# Mutations at the interface between a minibinder and a Xenophilus BLUF domain

The target is a BLUF domain-containing protein from Xenophilus, and the binder is an 82-residue minibinder. All structures and effects on binding described here come from computational prediction, not laboratory measurement.

Target sequence: MSIKTVLYVSRAQRHRAPRHLQALIPLARAANERERITAVLMFDGRNYTHLLEGPAKAVDATMARIAMDPRHTRMRVLFEQARTTRSYVGFPLSYLHDDTRQALTTELVDGHRALSGEQVKALFPAWCSEEPAAAPY

Starting binder: QKYNLEGMNRKEKKKFAKEQKDELKDLKKKGDHDPEIVDEALILIEIMIDYLDDIEDDEDEEDVDAIFDYYMQMYEEILQLL

The predicted pose of the binder on its target:
């Protein structure tokens, strides 16, 4: 089974900032569980950063839906990798709000650089890649 | 996919969503479907109603249409799991 890992950043639409996003988290988590996707979604007041991992077909279909989502624009894929043996993310969906990332993510949305796997891991707390029992919740 | 949603204003959109909410509540009482899936549909319908209640009078109608249409796509996908 081919496992695909994708990280993208995007610009949030200002009228659709997160008051409805948290209400959608249970729906997104349930969909990810059905599709065997694990993911981390981060919002920093301006931009989204989203890391997804799972079966390649499921990730591709999910990315197609995300690309059509009117709640964000300027979507940029910064990392994409296919493997058979590793996982970057251990939960169906973790949601993080961290305003300290905004300057960096604005640079990523507006720029043209790709990220290495090490840089991807550095964007998120270490527990995001660990089993649920190790999560700080 | 039996819904003709083109050209609905905000009031019509809200009426549609409230009618769907009532239909989902009846469906849940019947118990013929997976209650977790019916609950997912109810959560989404309530999000749609809350969104339509919260938008200001001067909100761009094209933005309202885009958001409503996207929620409707999600809703229809959930309904296909029933």
């Amino acid at each position: 089974m081919s496992i695909k890992t994708v990280l993208y950043v995007s610009r949030a639409q200002r009228h659709r900032a997160p008051r409805h996003l948290q209400a959608l988290i249970p729906l997104a988590r349930a969909a990810n569980e059905r599709e065997r996707i694990t993911a981390v979604l981060m919002f920093d007041g301006r931009n989204y950063t989203h890391l997804l991992e799972g079966p390649a077909k499921a990730v591709d279909a999910t990315m197609a839906r995300i690309a059509m989502d009117p709640r964000h624009t300027r979507m940029r894929v910064l990392f994409e990798q296919a493997r058979t043996t590793r996982s970057y993310v251990g939960f169906p969906l973790s949601y993080l709000h961290d305003d300290t990332r905004q300057a960096l993510t604005t640079e990523l949305v507006d720029g043209h650089r790709a990220l290495s796997g090490e840089q991807v891991k550095a964007l998120f707390p270490a527990w995001c890649s660990e089993e649920p029992a190790a999560a700080p919740y | 996919q039996k819904y003709n949603l083109e050209g609905m204003n905000r009031k019509e959109k809200k009426k549609f969503a409230k009618e769907q909410k009532d239909e989902l509540k009846d469906l849940k009482k019947k118990g013929d479907h997976d209650p977790e899936i019916v609950d997912e549909a109810l959560i989404l319908i309530e999000i749609m109603i809350d969104y339509l209640d919260d938008i200001e009078d001067d909100e761009d109608e094209e933005d309202v249409d885009a958001i409503f249409d996207y929620y409707m796509q999600m809703y229809e996908e959930i309904l296909q799991l029933l």

The target site combines nonpolar residues (A23, L24, L27, M68 and P70) with H20, D69 and several arginines, including R16, R19, R34, R65 and R71. The binder meets it with its second and third helices. Each round mutates the working design, the best so far, and is judged against it.

## 1. L44V + Y70R + Y71R

The binder bearing L44V + Y70R + Y71R is predicted to stick to the target far worse than the starting design. Originally, L44 rests on target L27, Y70 on target M68, D69 and P70, and Y71 on target L24. The variant has no reliable docked structure. Shortening the leucine and placing two positive charges near an arginine-rich surface could both contribute.

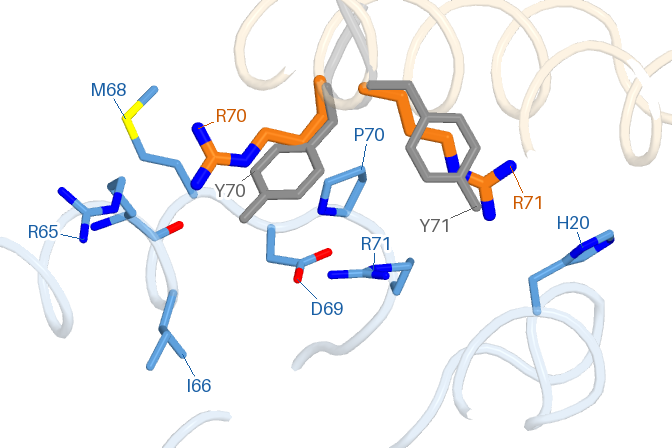
Y70R and Y71R, overlaid on the earlier pose near target M68, D69 and P70, with old side chains gray, new ones orange and target residues blue. Here and below, any dashes link polar atoms that lie close in one sampled model; the text counts only contacts that most of the models share.

## 2. Q1G + Q73M

Q1G + Q73M improves predicted binding. Position 1, in a loop, makes no stable target contact as either residue. In helix 3, Q73 also lacks a stable contact, whereas M73 lies against target M68. This nonpolar pairing is the likelier explanation, although neither mutation is tested alone. Both enter the working design.

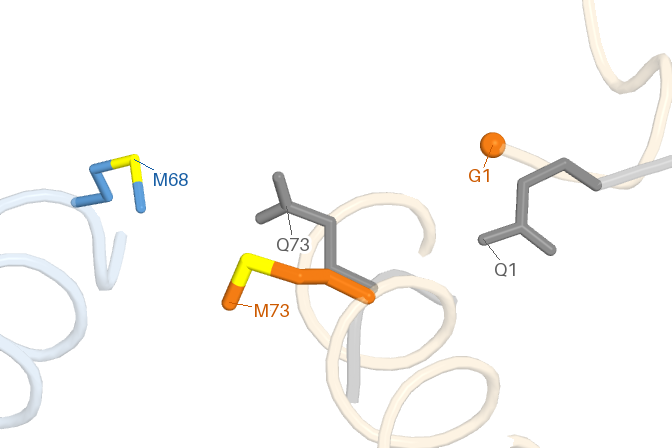
Q73M and Q1G, shown with target M68.

## 3. I47L + D50S + D63Q

I47L + D50S + D63Q strongly disfavors binding in the model. In helix 2, L47 covers target A23 and L24 as I47 does, and position 50 still grazes target H20. Position 63 trades a marginal contact with target R14 for one with P70. These small shifts do not explain so large a loss.

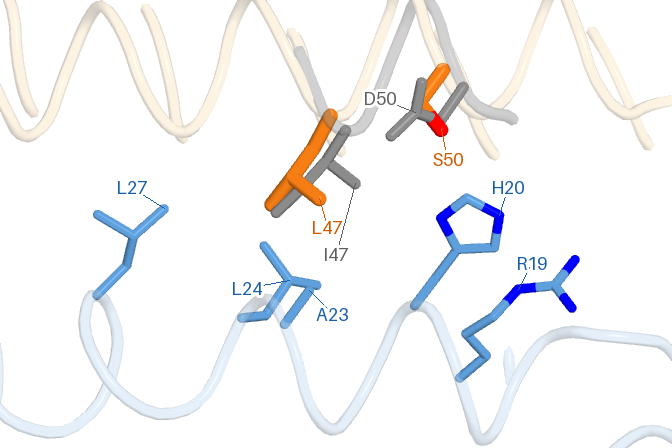
I47L and D50S beside target H20, A23 and L24.

## 4. D54L + I67G

With D54L + I67G, the binder is expected to hold the target less well than the working design. L54 leans on target R19, which D54 only brushes, but G67 gives up most of the isoleucine's contact with target P70 and R71. New polar contacts from D50 and Y71 accompany lost packing at I43, I47 and A66. Glycine may loosen the interface by removing a side chain and destabilizing helix 3.

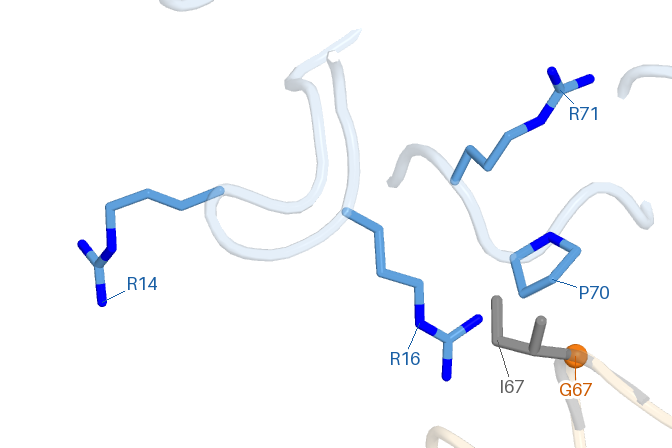
I67G near target P70 and R71.

## 5. I67E + E77D

I67E + E77D has essentially no effect on predicted binding. E67 leaves target P70, stays against R71 and forms a salt bridge with R16, while binder Y71 loses target L24. Position 77 remains barely within reach of target R65. The new charge pair may offset the lost nonpolar contact, and the working design is unchanged.

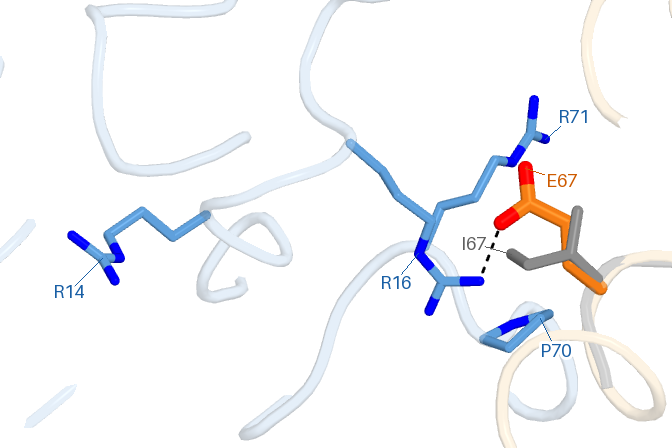
I67E among target R16, P70 and R71.

## 6. I43V + D50S + E56D

I43V + D50S + E56D has a roughly neutral influence on modelled binding and is not retained. The smaller V43 still reaches target L27, S50 still grazes target H20, and loop position 56 has no lasting contact before or after. Since D50S is tolerated here, I47L or D63Q becomes the likelier source of the loss in round 3.

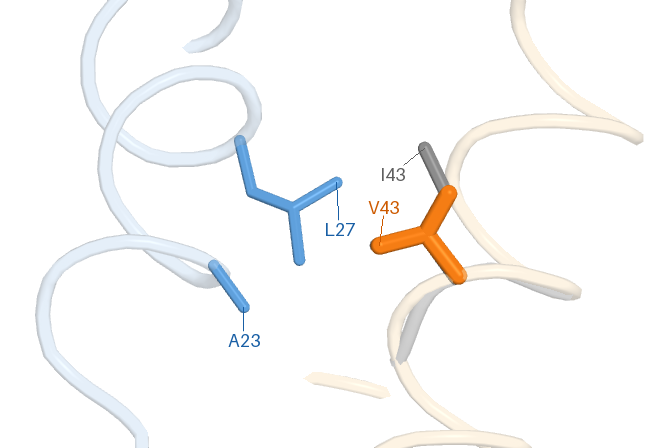
I43V beside target A23 and L27.

## 7. I37R + E59P + A66I

The binder carrying I37R + E59P + A66I is predicted to attach more weakly than the working design. I37 only skims target R34, and R37 brings a like charge close to it, which is probably unfavorable. Position 59 stays clear of the target, and I66 sits on target P70 as A66 does. Binder Y70 exchanges its hydrogen bond to the target R65 backbone for one to D69, and Y71 loses target L24.

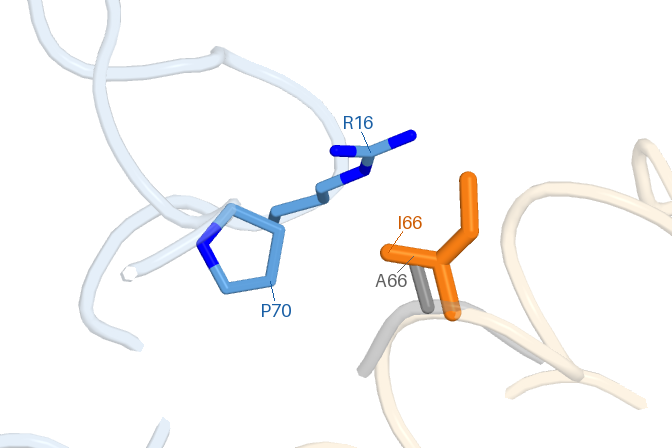
A66I near target R16 and P70.

## 8. D50Q + Y51F + Y70F

D50Q + Y51F + Y70F leaves computed binding about the same and is not adopted. Both phenylalanines preserve the tyrosine packing, F51 on target H20 and F70 on target M68, D69 and P70. The hydrogen bond to the target R65 backbone disappears, Q50 remains peripheral, and D54 gains a hydrogen bond to target H20. The rings therefore appear to matter more than their hydroxyls.

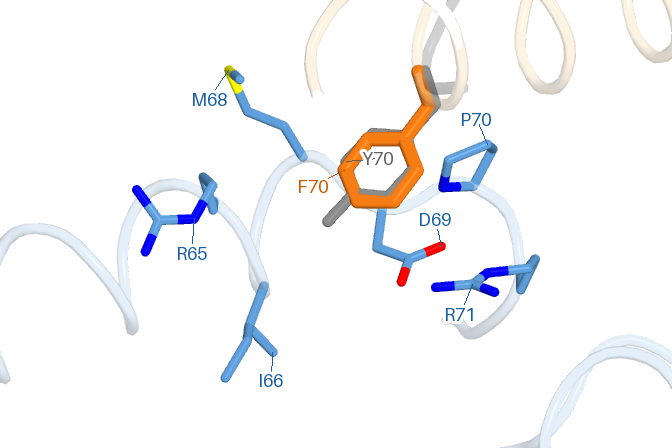
Y70F with target R65, M68, D69 and P70.

## 9. E40F + M74W

E40F + M74W is predicted to disfavor binding heavily. In the working design, E40 of helix 2 lies on target L27 and forms a salt bridge with R34, while M74 of helix 3 just reaches target L24. No convincing complex emerges for the variant. Phenylalanine cannot keep the salt bridge, and either large ring might crowd the interface.

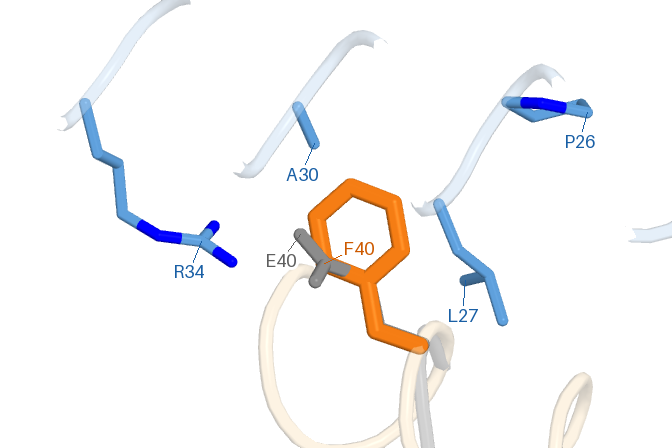
E40F, overlaid on the earlier pose, near target L27, A30 and R34.

## 10. E40W + D54Y

The E40W + D54Y binder is expected to grip the target far less well than the working design. Two acids become aromatic: E40, which pairs with target R34, and D54, which borders target R19 and H20. The model cannot place this variant confidently. Losing negative charge opposite two arginines is a plausible cause, as is the added bulk.

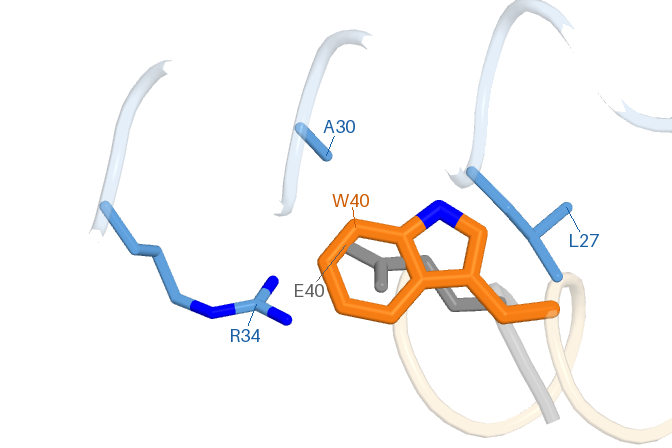
E40W beside target L27, A30 and R34.

## 11. E40R + A66P

E40R + A66P sharply weakens predicted binding, leaving no dependable pose. Arginine reverses the charge that pairs with target R34. Proline replaces an alanine resting on target P70 and may distort helix 3. Either could suffice, although loss of E40 is common to this round and the previous two.

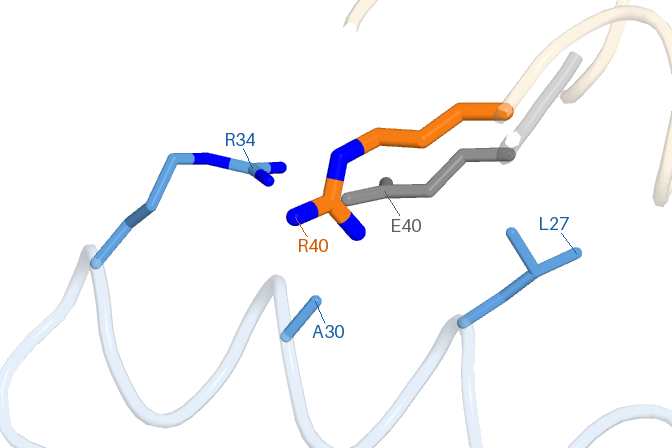
E40R near target L27, A30 and R34.

## 12. L5V + H33L + M74L

L5V + H33L + M74L is about neutral for modelled binding, so the working design stands. Loop positions 5 and 33 have no stable target contact in either form. L74 loses the methionine's faint contact with target L24, and Y70 loses its hydrogen bond to the target R65 backbone. Neither interaction seems essential here.

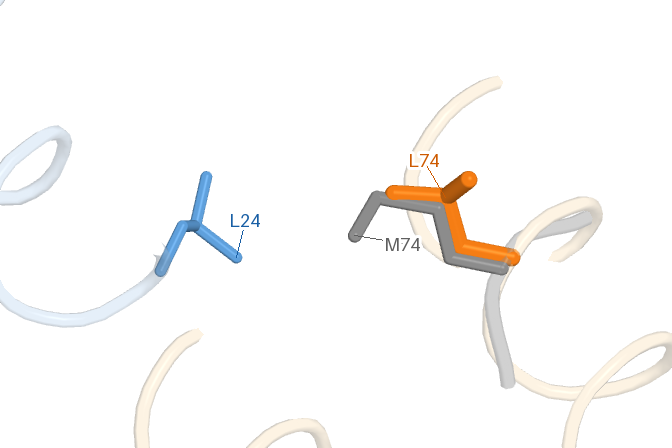
M74L near target L24.

## 13. D63E + I67L + Y71L

The binder with D63E + I67L + Y71L is predicted to stick about as well as the working design and does not replace it. E63 loses a marginal contact with target R14. L67 keeps target P70 and exchanges R71 for L21, while L71 takes over the tyrosine's packing on target L24. D50 settles against target H20, and Y70 again loses its hydrogen bond. Position 71 apparently needs no aromatic ring.

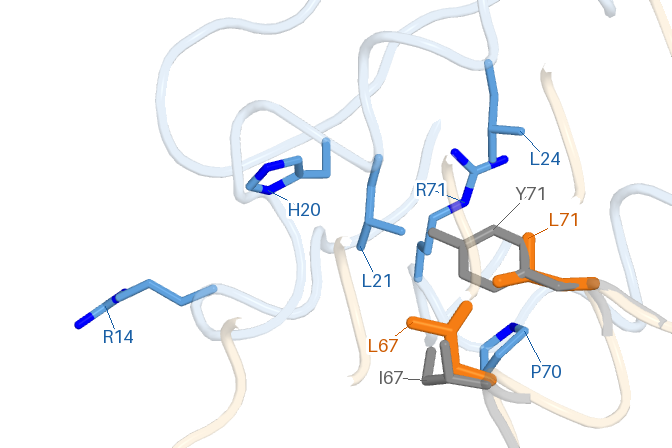
I67L and Y71L with target L21, L24, P70 and R71.

## 14. D63Y + Y71I

D63Y + Y71I weakens predicted binding. Y63 lies against target Q13 and R14, a fuller contact than the aspartate makes, but I71 does not hold target L24. Leucine keeps that contact, so isoleucine's branching near the backbone may suit the position poorly. However, the contact also disappears without penalty in round 5, and removing the acid at 63 may matter too.

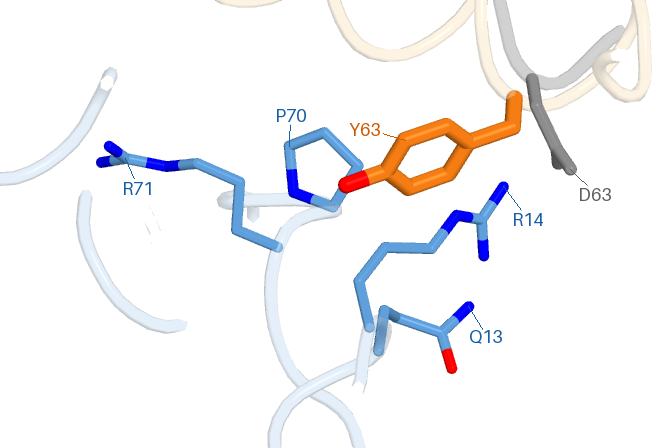
D63Y beside target Q13 and R14.

## 15. E36K + L44M + E59D

E36K + L44M + E59D favors binding in the model. Position 36 makes no stable contact either way. In helix 2, M44 spans target L24 and L27, where leucine covers only L27, and in the loop D59 forms a salt bridge with target R16 that E59 lacks. D54 also gains a hydrogen bond to target H20, and M73 meets target R65. Broader packing and charge pairing may both help, though their shares are unresolved. All three mutations join the working design.

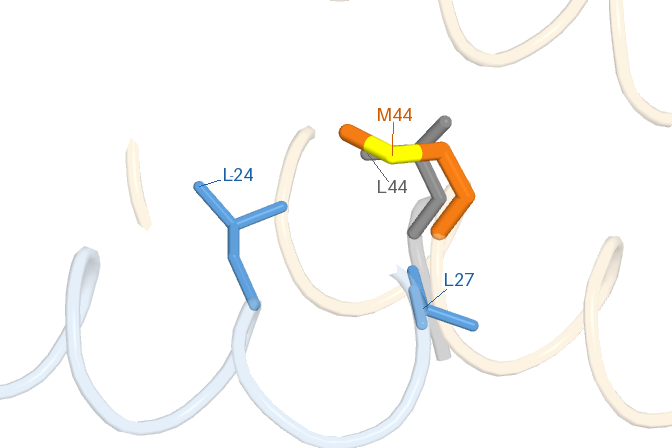
L44M with target L24 and L27.

## 16. E40W + I47L + E77Q

With E40W + I47L + E77Q, predicted binding falls far below that of the working design, and no credible pose remains. The mutations remove the acids that pair with target R34 (E40) and R65 (E77), and reshape the side chain resting on target A23 and L24 (I47). E40W and I47L each appear in an earlier large loss, so neither can be singled out.

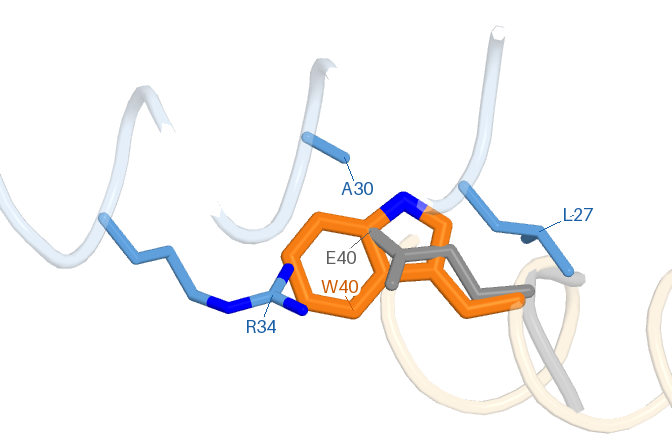
E40W, overlaid on the earlier pose, near target L27, A30 and R34.

## What the predictions favor

The best design comes from round 15 and carries Q1G + E36K + L44M + E59D + Q73M. It is predicted to bind better than the starting design, with a confidently modelled interface.

Final binder: GKYNLEGMNRKEKKKFAKEQKDELKDLKKKGDHDPKIVDEALIMIEIMIDYLDDIEDDDDEEDVDAIFDYYMMMYEEILQLL

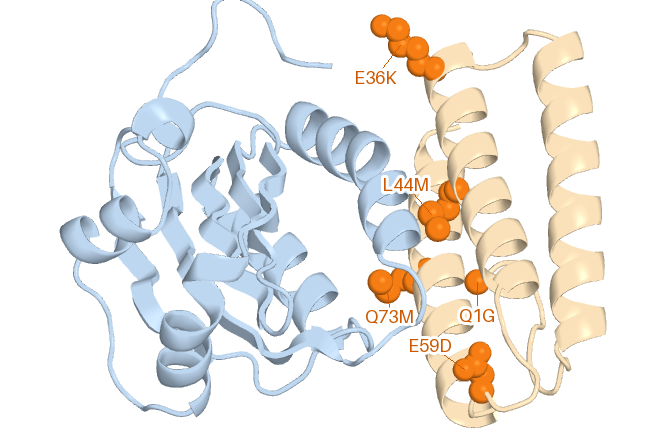
The final complex, with the target pale blue, the binder pale orange and side chains that differ from the start as orange spheres.

The predictions favor a nonpolar center over target A23, L24 and L27, supplied by binder I43, M44, I47, Y71, M74 and I78. Valine is tolerated at 43, and leucine at 71 and 74. Aromatic rings at binder positions 51 and 70 cover target H20 and M68 to P70, respectively. Binder A66 and I67 rest on target P70, though leucine or glutamate also serves at 67, and M73 adds packing near target R65.

Around this center, the model favors acids facing the target's arginines: E40 with R34, D54 with R19, E56 and D59 with R16, and E77 with R65. Every variant lacking E40 fares far worse, as do both containing I47L, although each carries other mutations. With the same caveat, the predictions argue against arginine at binder positions 37, 40, 70 and 71, bulky rings at 40, and proline or glycine where helix 3 meets target P70.